Mutations in an antibody Fv modelled against DNA polymerase subunit beta

The starting design is an antibody Fv that sits against DNA polymerase subunit beta from Alphaproteobacteria, mainly through its second and third heavy-chain CDR loops. All structures and binding changes come from a prediction model, and none is measured. Residues are numbered sequentially along each chain.

Target sequence, possibly a single domain: MIDERNIQQIGTLLAEAIGPSRIILFGSFARGDAREESDLDLLVVEPAVENRVREITRLQQLLRPLRIPVDLLVCSVAEMEERRTYSSGAIYWALQEGRIIHDSLG

Starting design: VH: QVQLVQSGAEVKKPGASVKLSCKASGFTSLDYAISWVRQAPGQGLEWMGEIHMKYLIPNYAQKFQGRVTITADTSTSTAYMELSSLRSEDTAVYYCARVLWVPNEDVPGELIFYIDSWGQGTLVTVSS VL: DIQMTQSPSSLSASVGDKVTITCHASQGINNNLAWYQQKPGKAPKPLIYAASSLQSGVPSRFSGGGSGADYTLTISSLQPEDFATYYCQQGYSLPVTFGQGTKVEIK

Computed backbone of the complex, before any changes:
């Protein structure tokens, strides 16, 4: 099972591919109750996101050679601010329960 | 010419640790992983774990979780495997192997992982 | 974990024989299958990756086939240097697992 050092390295890898970003760990790894089969749940916040599905695909492909089960969500800063106050969906729960592992948003 | 050169044979007592090295040469990029695979006398092959040589992220077999640590030094293209709390059943030849990947042409978005090169092996003997 | 079962465990054959070894995975592995040759006291040698792709420098008498959960290694005309133990390996999911091996011996 991956540890905190590995999680930070994945955050750095993603940040290098994106530029300015905030990466939020959530789910079982953030709560500290992850199991061997648990996915690593990450929310990636970018200044702007032209096409969310395409960006998730790009980042997923970057991570595939690492052979780690990762579940990625991507949103814009604008979407993050909107979802912070609206109590539904995975992005809302990631913002409520998650832990920031990388933050280079200006 | 790609080569994986491993450190020399080791003799250890139960309870000790061993740290093996695997130096990669002839490679032009760090976009590969190094797996560690062991083979006890007269037995088959057993995967222990691997490390991505560029990002230094390891994966471990659950059987060895807590006893094995896999690391690497990118400046020398060298991977290391440390196995602790040795017991007699850890007596084996330990191989490092280079893992590459190609797109799966039948399943878009998937990769196929394979070994294209093996080190010469390092015998570790654990005896009282 | 994905269990890999080779058949047969051993076989005896003569130079010139056609040899077929099978490998069964406990689930589909989407052609994430490789074959290795190992001689006594030596490291394994890569033969085939992606179920059917020949590794560089491997003689054309070696071929791989199959799909899903069932795969084969075929040696079309056995040569003296082919007496060895052969292993299949899945790379579909971690942990990486190997078959138990097939020993090919001279008759």

The site centers on target R64, P65 and L66, in a helix, and R67 in the following loop. In CDR-H2, heavy-chain H52 lies against target P65 and L66, while heavy-chain Y55 and I57 bridge from target L66 to L13 and Q9, respectively. Heavy-chain N59 hydrogen-bonds to the backbone of target L66. In CDR-H3, heavy-chain W101, L111 and F113 gather around target P65, and the heavy-chain G109 backbone hydrogen-bonds to target R64. Target R67 forms a salt bridge with heavy-chain E50, hydrogen-bonds to the light-chain G91 backbone, and rests against heavy-chain F113 and light-chain L94. Each mutant is made from, and compared with, the best design so far, called the parent sequence.

(1) Heavy-chain H52→N scores above the parent sequence. The histidine touches target P65 and L66, whereas the smaller asparagine touches only L66. The lost contact does not explain the gain, although a compact side chain may fit more easily beside this helix. The mutation is carried forward.

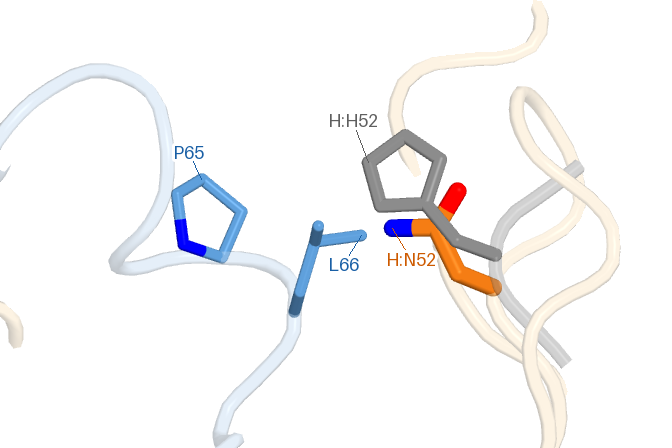
Heavy-chain H52→N beside target P65 and L66, with the old side chain gray, the new one orange and target residues blue. These views use one predicted model apiece and draw its polar contacts as dashes; a bond that most other predictions lack is treated as absent in the text.

(2) Heavy-chain E50→L is expected to reduce affinity greatly. Leucine cannot replace the glutamate's salt bridge to target R67, and the model finds no reliable placement for the mutant. The arginine probably needs a negative partner in these partly hydrophobic surroundings. E50 stays.

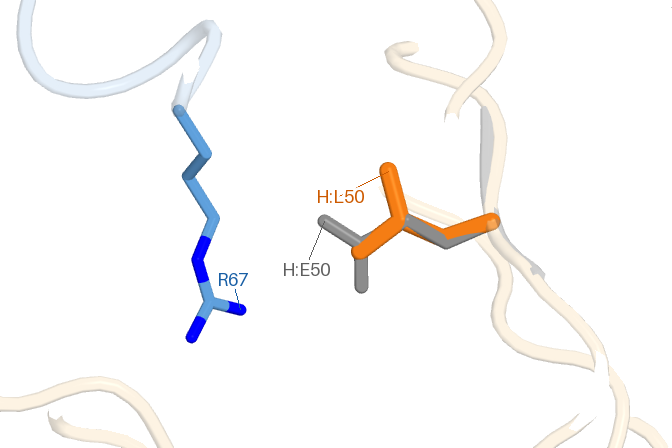
Heavy-chain E50→L, overlaid on the parent pose, with target R67.

(3) Heavy-chain Y55→W with E110→V makes a much poorer predicted binder. The tyrosine lies across target L13 and L66, while the CDR-H3 glutamate has no consistent target contact. The mutant's binding mode is uncertain. Tryptophan may be too large for the two-leucine patch, but an effect of valine on the loop cannot be excluded. Neither mutation is kept.

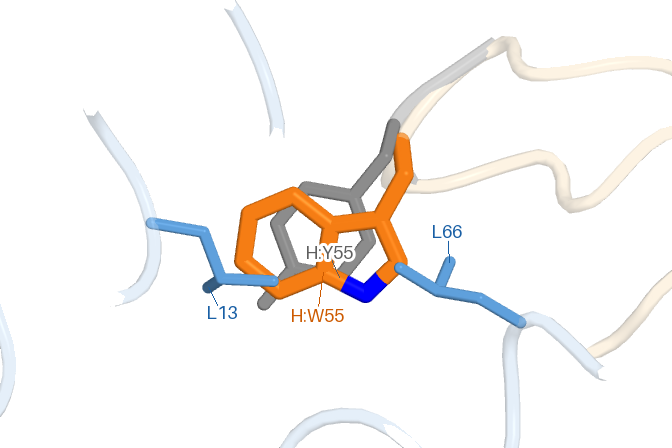
Heavy-chain Y55→W, overlaid on the parent pose, with target L13 and L66.

(4) Combining heavy-chain G109→W with light-chain L94→W gives a mutant that scores far below the parent sequence. In the parent, the glycine backbone bonds to target R64 and the leucine flanks target R67. With two bulky indoles in their place, no dependable complex emerges. Crowding at either position is plausible, and the pair is dropped.

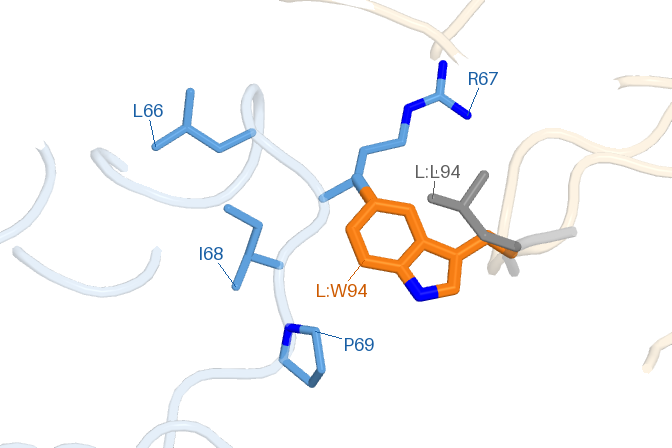
Light-chain L94→W near target L66, R67, I68 and P69.

(5) Heavy-chain G109→D with F113→E leaves predicted affinity about unchanged. The binder shifts, and D109 trades the backbone bond to target R64 for a salt bridge with R54 and contact with R58. E113 replaces the phenylalanine's packing on target P65 and R67 with a salt bridge to R67, while heavy-chain E50 loses its own. Heavy-chain N52 leaves target L66 to hydrogen-bond with the P65 backbone. Heavy-chain Y55 leaves target L13, touches Q9 and bonds to N6 through its own backbone. Acids suit this arginine-rich surface, but gains and losses appear to cancel, and the parent sequence stands.

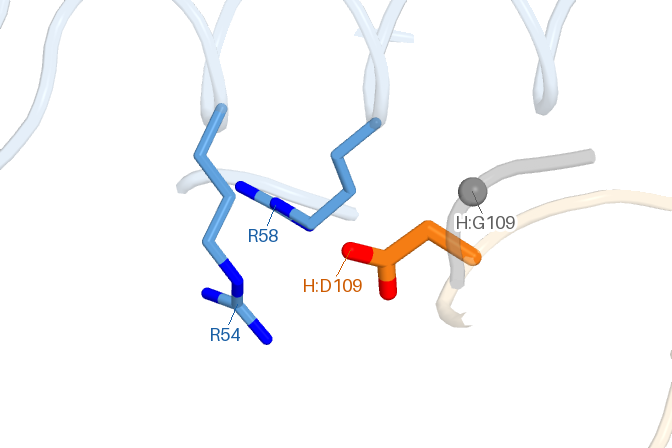
Heavy-chain G109→D with target R54 and R58, with the parent binder overlaid on the new pose.

(6) The heavy-chain triple mutant E50→R, G109→W and L111→F scores far lower than the parent sequence. It puts a positive charge where glutamate pairs with target R67, and adds rings where glycine and leucine meet target R64 and P65. The model cannot settle on an arrangement. Charge repulsion and crowding could both contribute, and all three mutations are discarded.

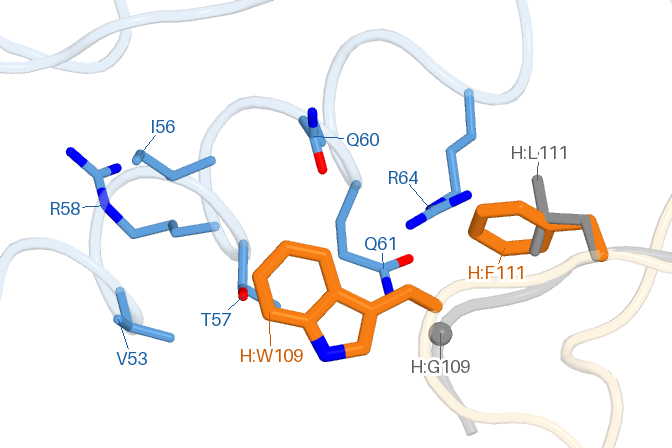
Heavy-chain G109→W and L111→F, overlaid on the parent pose, near target residues including Q60, Q61 and R64.

(7) Together, heavy-chain I57→F, P58→A and W101→Y are expected to enhance affinity. In the parent, isoleucine 57 touches target N6, Q9 and L66; phenylalanine keeps these and also reaches I10 and I68. Position 58 still only grazes target N6, and Y101 rests on target P65 as the tryptophan does. The heavy-chain L56 backbone gains a hydrogen bond to target Q9. Fuller hydrophobic packing by F57 is an attractive explanation, but the three contributions are not separated. All enter the parent sequence.

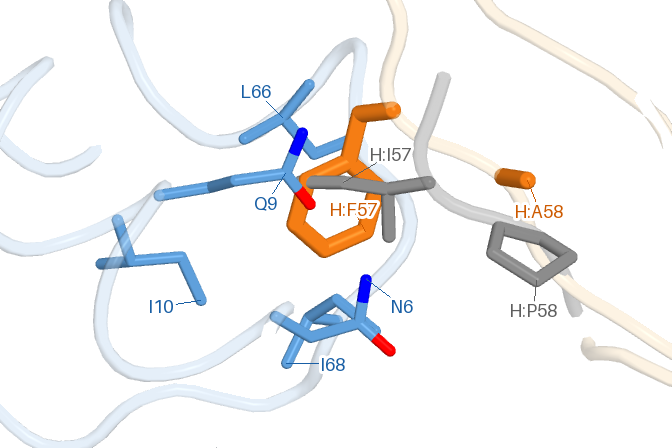
Heavy-chain I57→F and P58→A with target N6, Q9, I10, L66 and I68.

(8) With heavy-chain T28→S, the mutant scores about level with the parent sequence. Neither residue at this CDR-H1 position makes lasting contact with the target, so removing a methyl group presumably matters little. Threonine is retained.

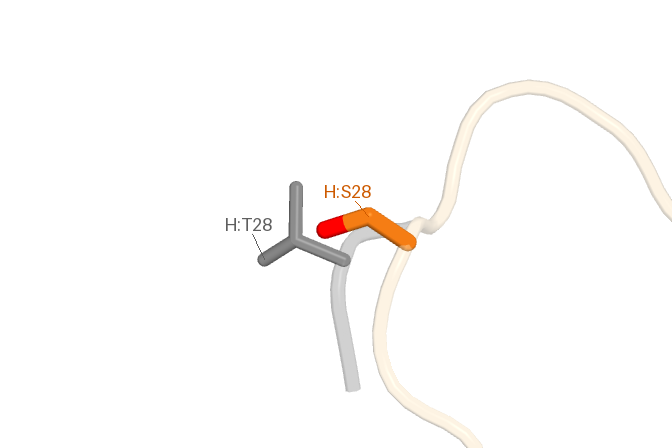
Heavy-chain T28→S, with no target residue close enough to be drawn.

(9) Light-chain G91→L yields a poorer predicted binder. The CDR-L3 backbone hydrogen bond to target R67 persists, and the leucine adds no new contact. The contacts do not account for the decline, though a large side chain might strain the loop. Glycine remains.

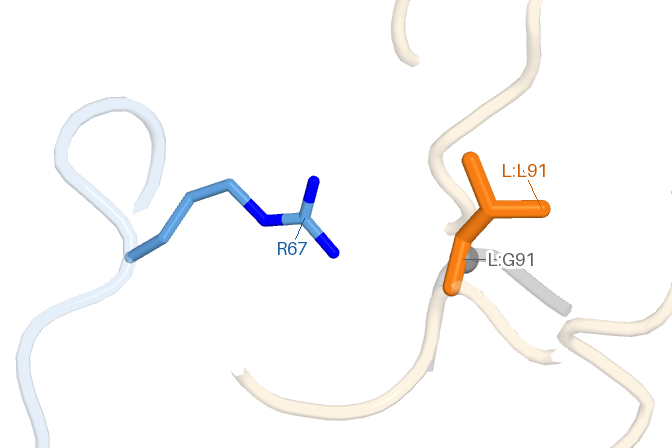
Light-chain G91→L beside target R67.

(10) Heavy-chain Y101→I with light-chain L94→Q is expected to reduce affinity sharply. I101 still touches target P65, Q94 still touches target R67, and the heavy-chain G109 backbone even gains a hydrogen bond to target Q61. The difference may lie in contact quality: an aromatic face suits a proline ring, and leucine suits the aliphatic part of arginine. Either loss could dominate, and both mutations are rejected.

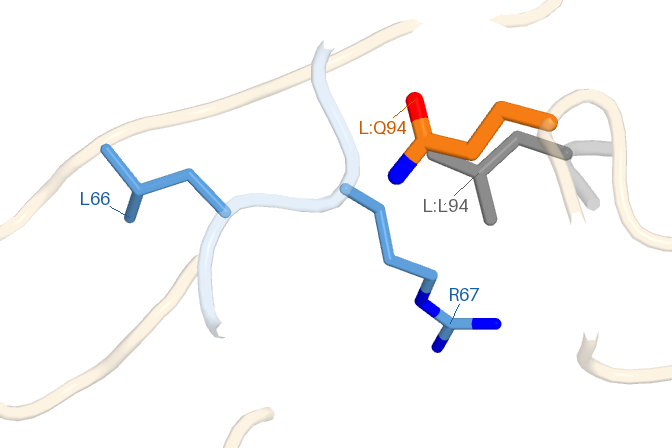
Light-chain L94→Q with target L66 and R67.

(11) On its own, heavy-chain Y55→K scores far below the parent sequence. A flexible, charged side chain replaces the ring covering target L13 and L66, and the complex is no longer placed with confidence. These leucines probably favor a flat, largely nonpolar partner of about tyrosine's size. Y55 is preserved.

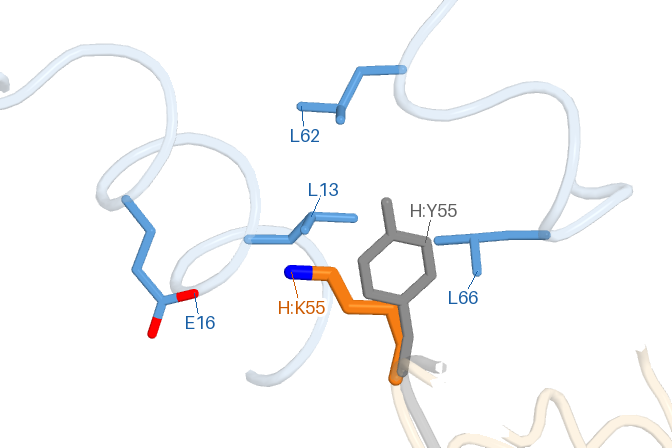
Heavy-chain Y55→K, overlaid on the parent pose, with target L13, E16, L62 and L66.

(12) The heavy-chain pair N59→V and V102→E gives a better predicted binder. Valine 59 gives up the asparagine's hydrogen bond to the target L66 backbone and only brushes target I68. Position 102, in CDR-H3, has no regular target contact before or after. No clear explanation emerges from the contacts; valine may suit its nonpolar neighbors, or glutamate may complement the site's positive charge at a distance. Both are carried forward.

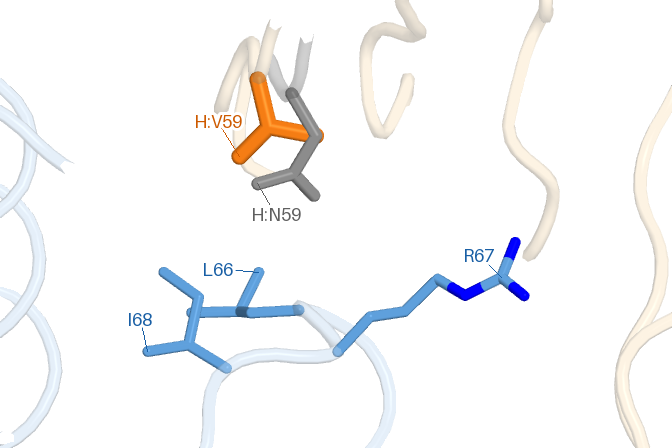
Heavy-chain N59→V near target L66, R67 and I68.

(13) Heavy-chain F57→Q with V99→R is expected to lower affinity greatly. Glutamine removes the ring lying among target N6, Q9, I10, L66 and I68, and arginine introduces a positive charge where valine lightly touches target R67. No well-defined binding mode remains. Lost packing, repulsion or both may be responsible, and neither mutation is adopted.

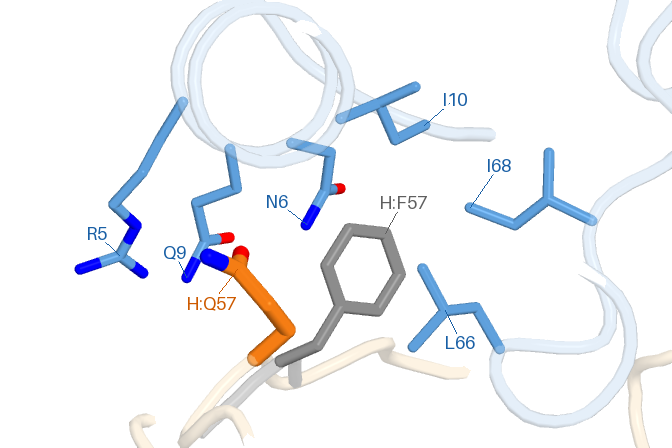
Heavy-chain F57→Q, overlaid on the parent pose, with target R5, N6, Q9, I10, L66 and I68.

(14) Heavy-chain L111→I scores below the parent sequence. Leucine spans target R64 and P65, whereas isoleucine touches only R64, and added packing between heavy-chain E50 and target R67 does not make up the difference. Branching closer to the backbone seems to cost the reach to the proline. Leucine is kept.

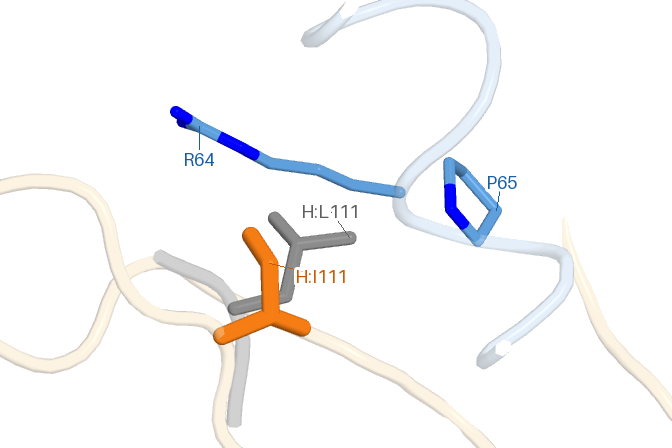
Heavy-chain L111→I with target R64 and P65.

(15) The mutant combining heavy-chain Y101→D and F113→L with light-chain G91→I is a far poorer predicted binder. It removes both aromatic rings from target P65, one of which also borders R67, and adds bulk where the light-chain backbone bonds to R67. Its position on the target is unresolved. Any of these changes could weaken the fit, and none is retained.

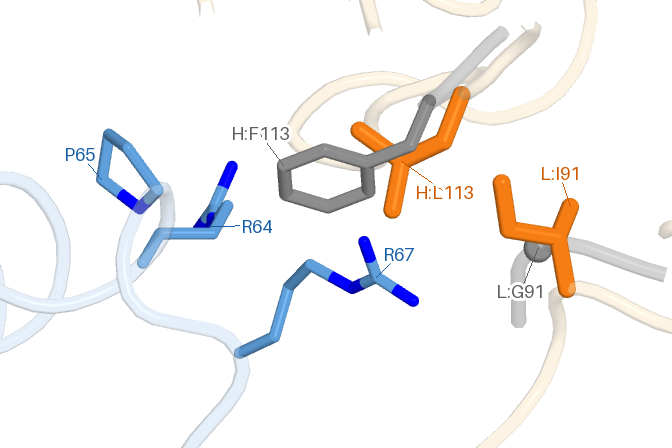
Heavy-chain F113→L and light-chain G91→I with target R64, P65 and R67.

(16) Heavy-chain F57→V with G109→A is expected to reduce affinity. Valine keeps contact with target N6, Q9, I10 and L66 but misses I68, which heavy-chain V59 now packs against. A109 preserves the backbone bond to target R64, and light-chain P95 gains contact with target E36. The smaller side chain at 57 may fill its space less well, although the alanine could also contribute. The parent sequence is unchanged.

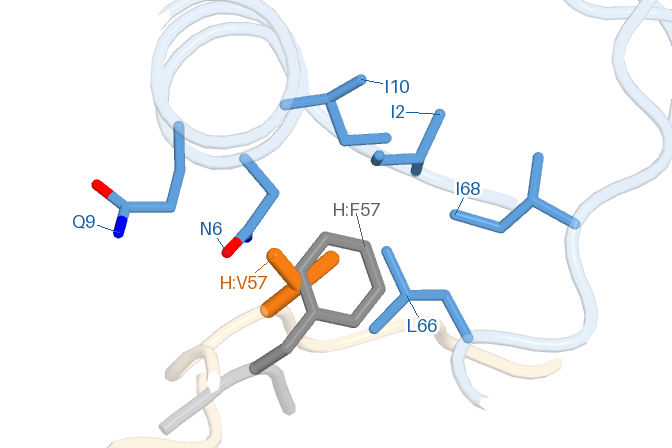
Heavy-chain F57→V with target I2, N6, Q9, I10, L66 and I68.

The best design overall is mutant 12, which carries heavy-chain H52→N, I57→F, P58→A, N59→V, W101→Y and V102→E. It scores far above the starting design, and its interface is predicted with confidence. In this model, the heavy-chain L56 and A58 backbones hydrogen-bond to target Q9 and N6, respectively.

Final design: VH: QVQLVQSGAEVKKPGASVKLSCKASGFTSLDYAISWVRQAPGQGLEWMGEINMKYLFAVYAQKFQGRVTITADTSTSTAYMELSSLRSEDTAVYYCARVLYEPNEDVPGELIFYIDSWGQGTLVTVSS VL: DIQMTQSPSSLSASVGDKVTITCHASQGINNNLAWYQQKPGKAPKPLIYAASSLQSGVPSRFSGGGSGADYTLTISSLQPEDFATYYCQQGYSLPVTFGQGTKVEIK

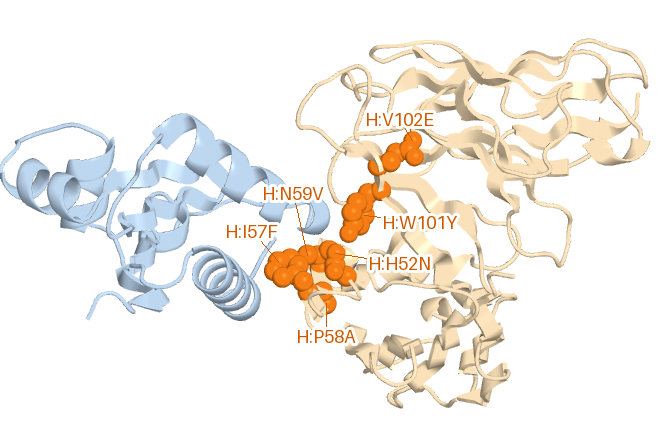
The final complex, with the target pale blue, the binder pale orange and side chains that differ from the start as orange spheres.

The predictions favor a binder that encloses target R67 while covering the nonpolar surface beside it. For R67, they favor an acid at heavy-chain 50, with glycine at light-chain 91 and leucine at light-chain 94. Around target P65, they favor leucine at heavy-chain 111 and aromatic rings at heavy-chain 101 and 113, although the rings are changed only in combinations and an acid at 113 is tolerated in a shifted pose. Heavy-chain 109 needs no side chain for its bond to target R64.

On the patch formed by target I10, L13, L66 and I68, the preferred heavy-chain residues are a compact asparagine at 52, tyrosine at 55 and probably phenylalanine at 57. Single mutations argue against removing the acid at heavy-chain 50, placing lysine at heavy-chain 55, using isoleucine at heavy-chain 111 or enlarging light-chain 91 to leucine. Combined mutations suggest, less firmly, avoiding positive charge near target R67, polar replacements for the packing rings at heavy-chain 57 and 101, and tryptophan at heavy-chain 55 and 109 or light-chain 94.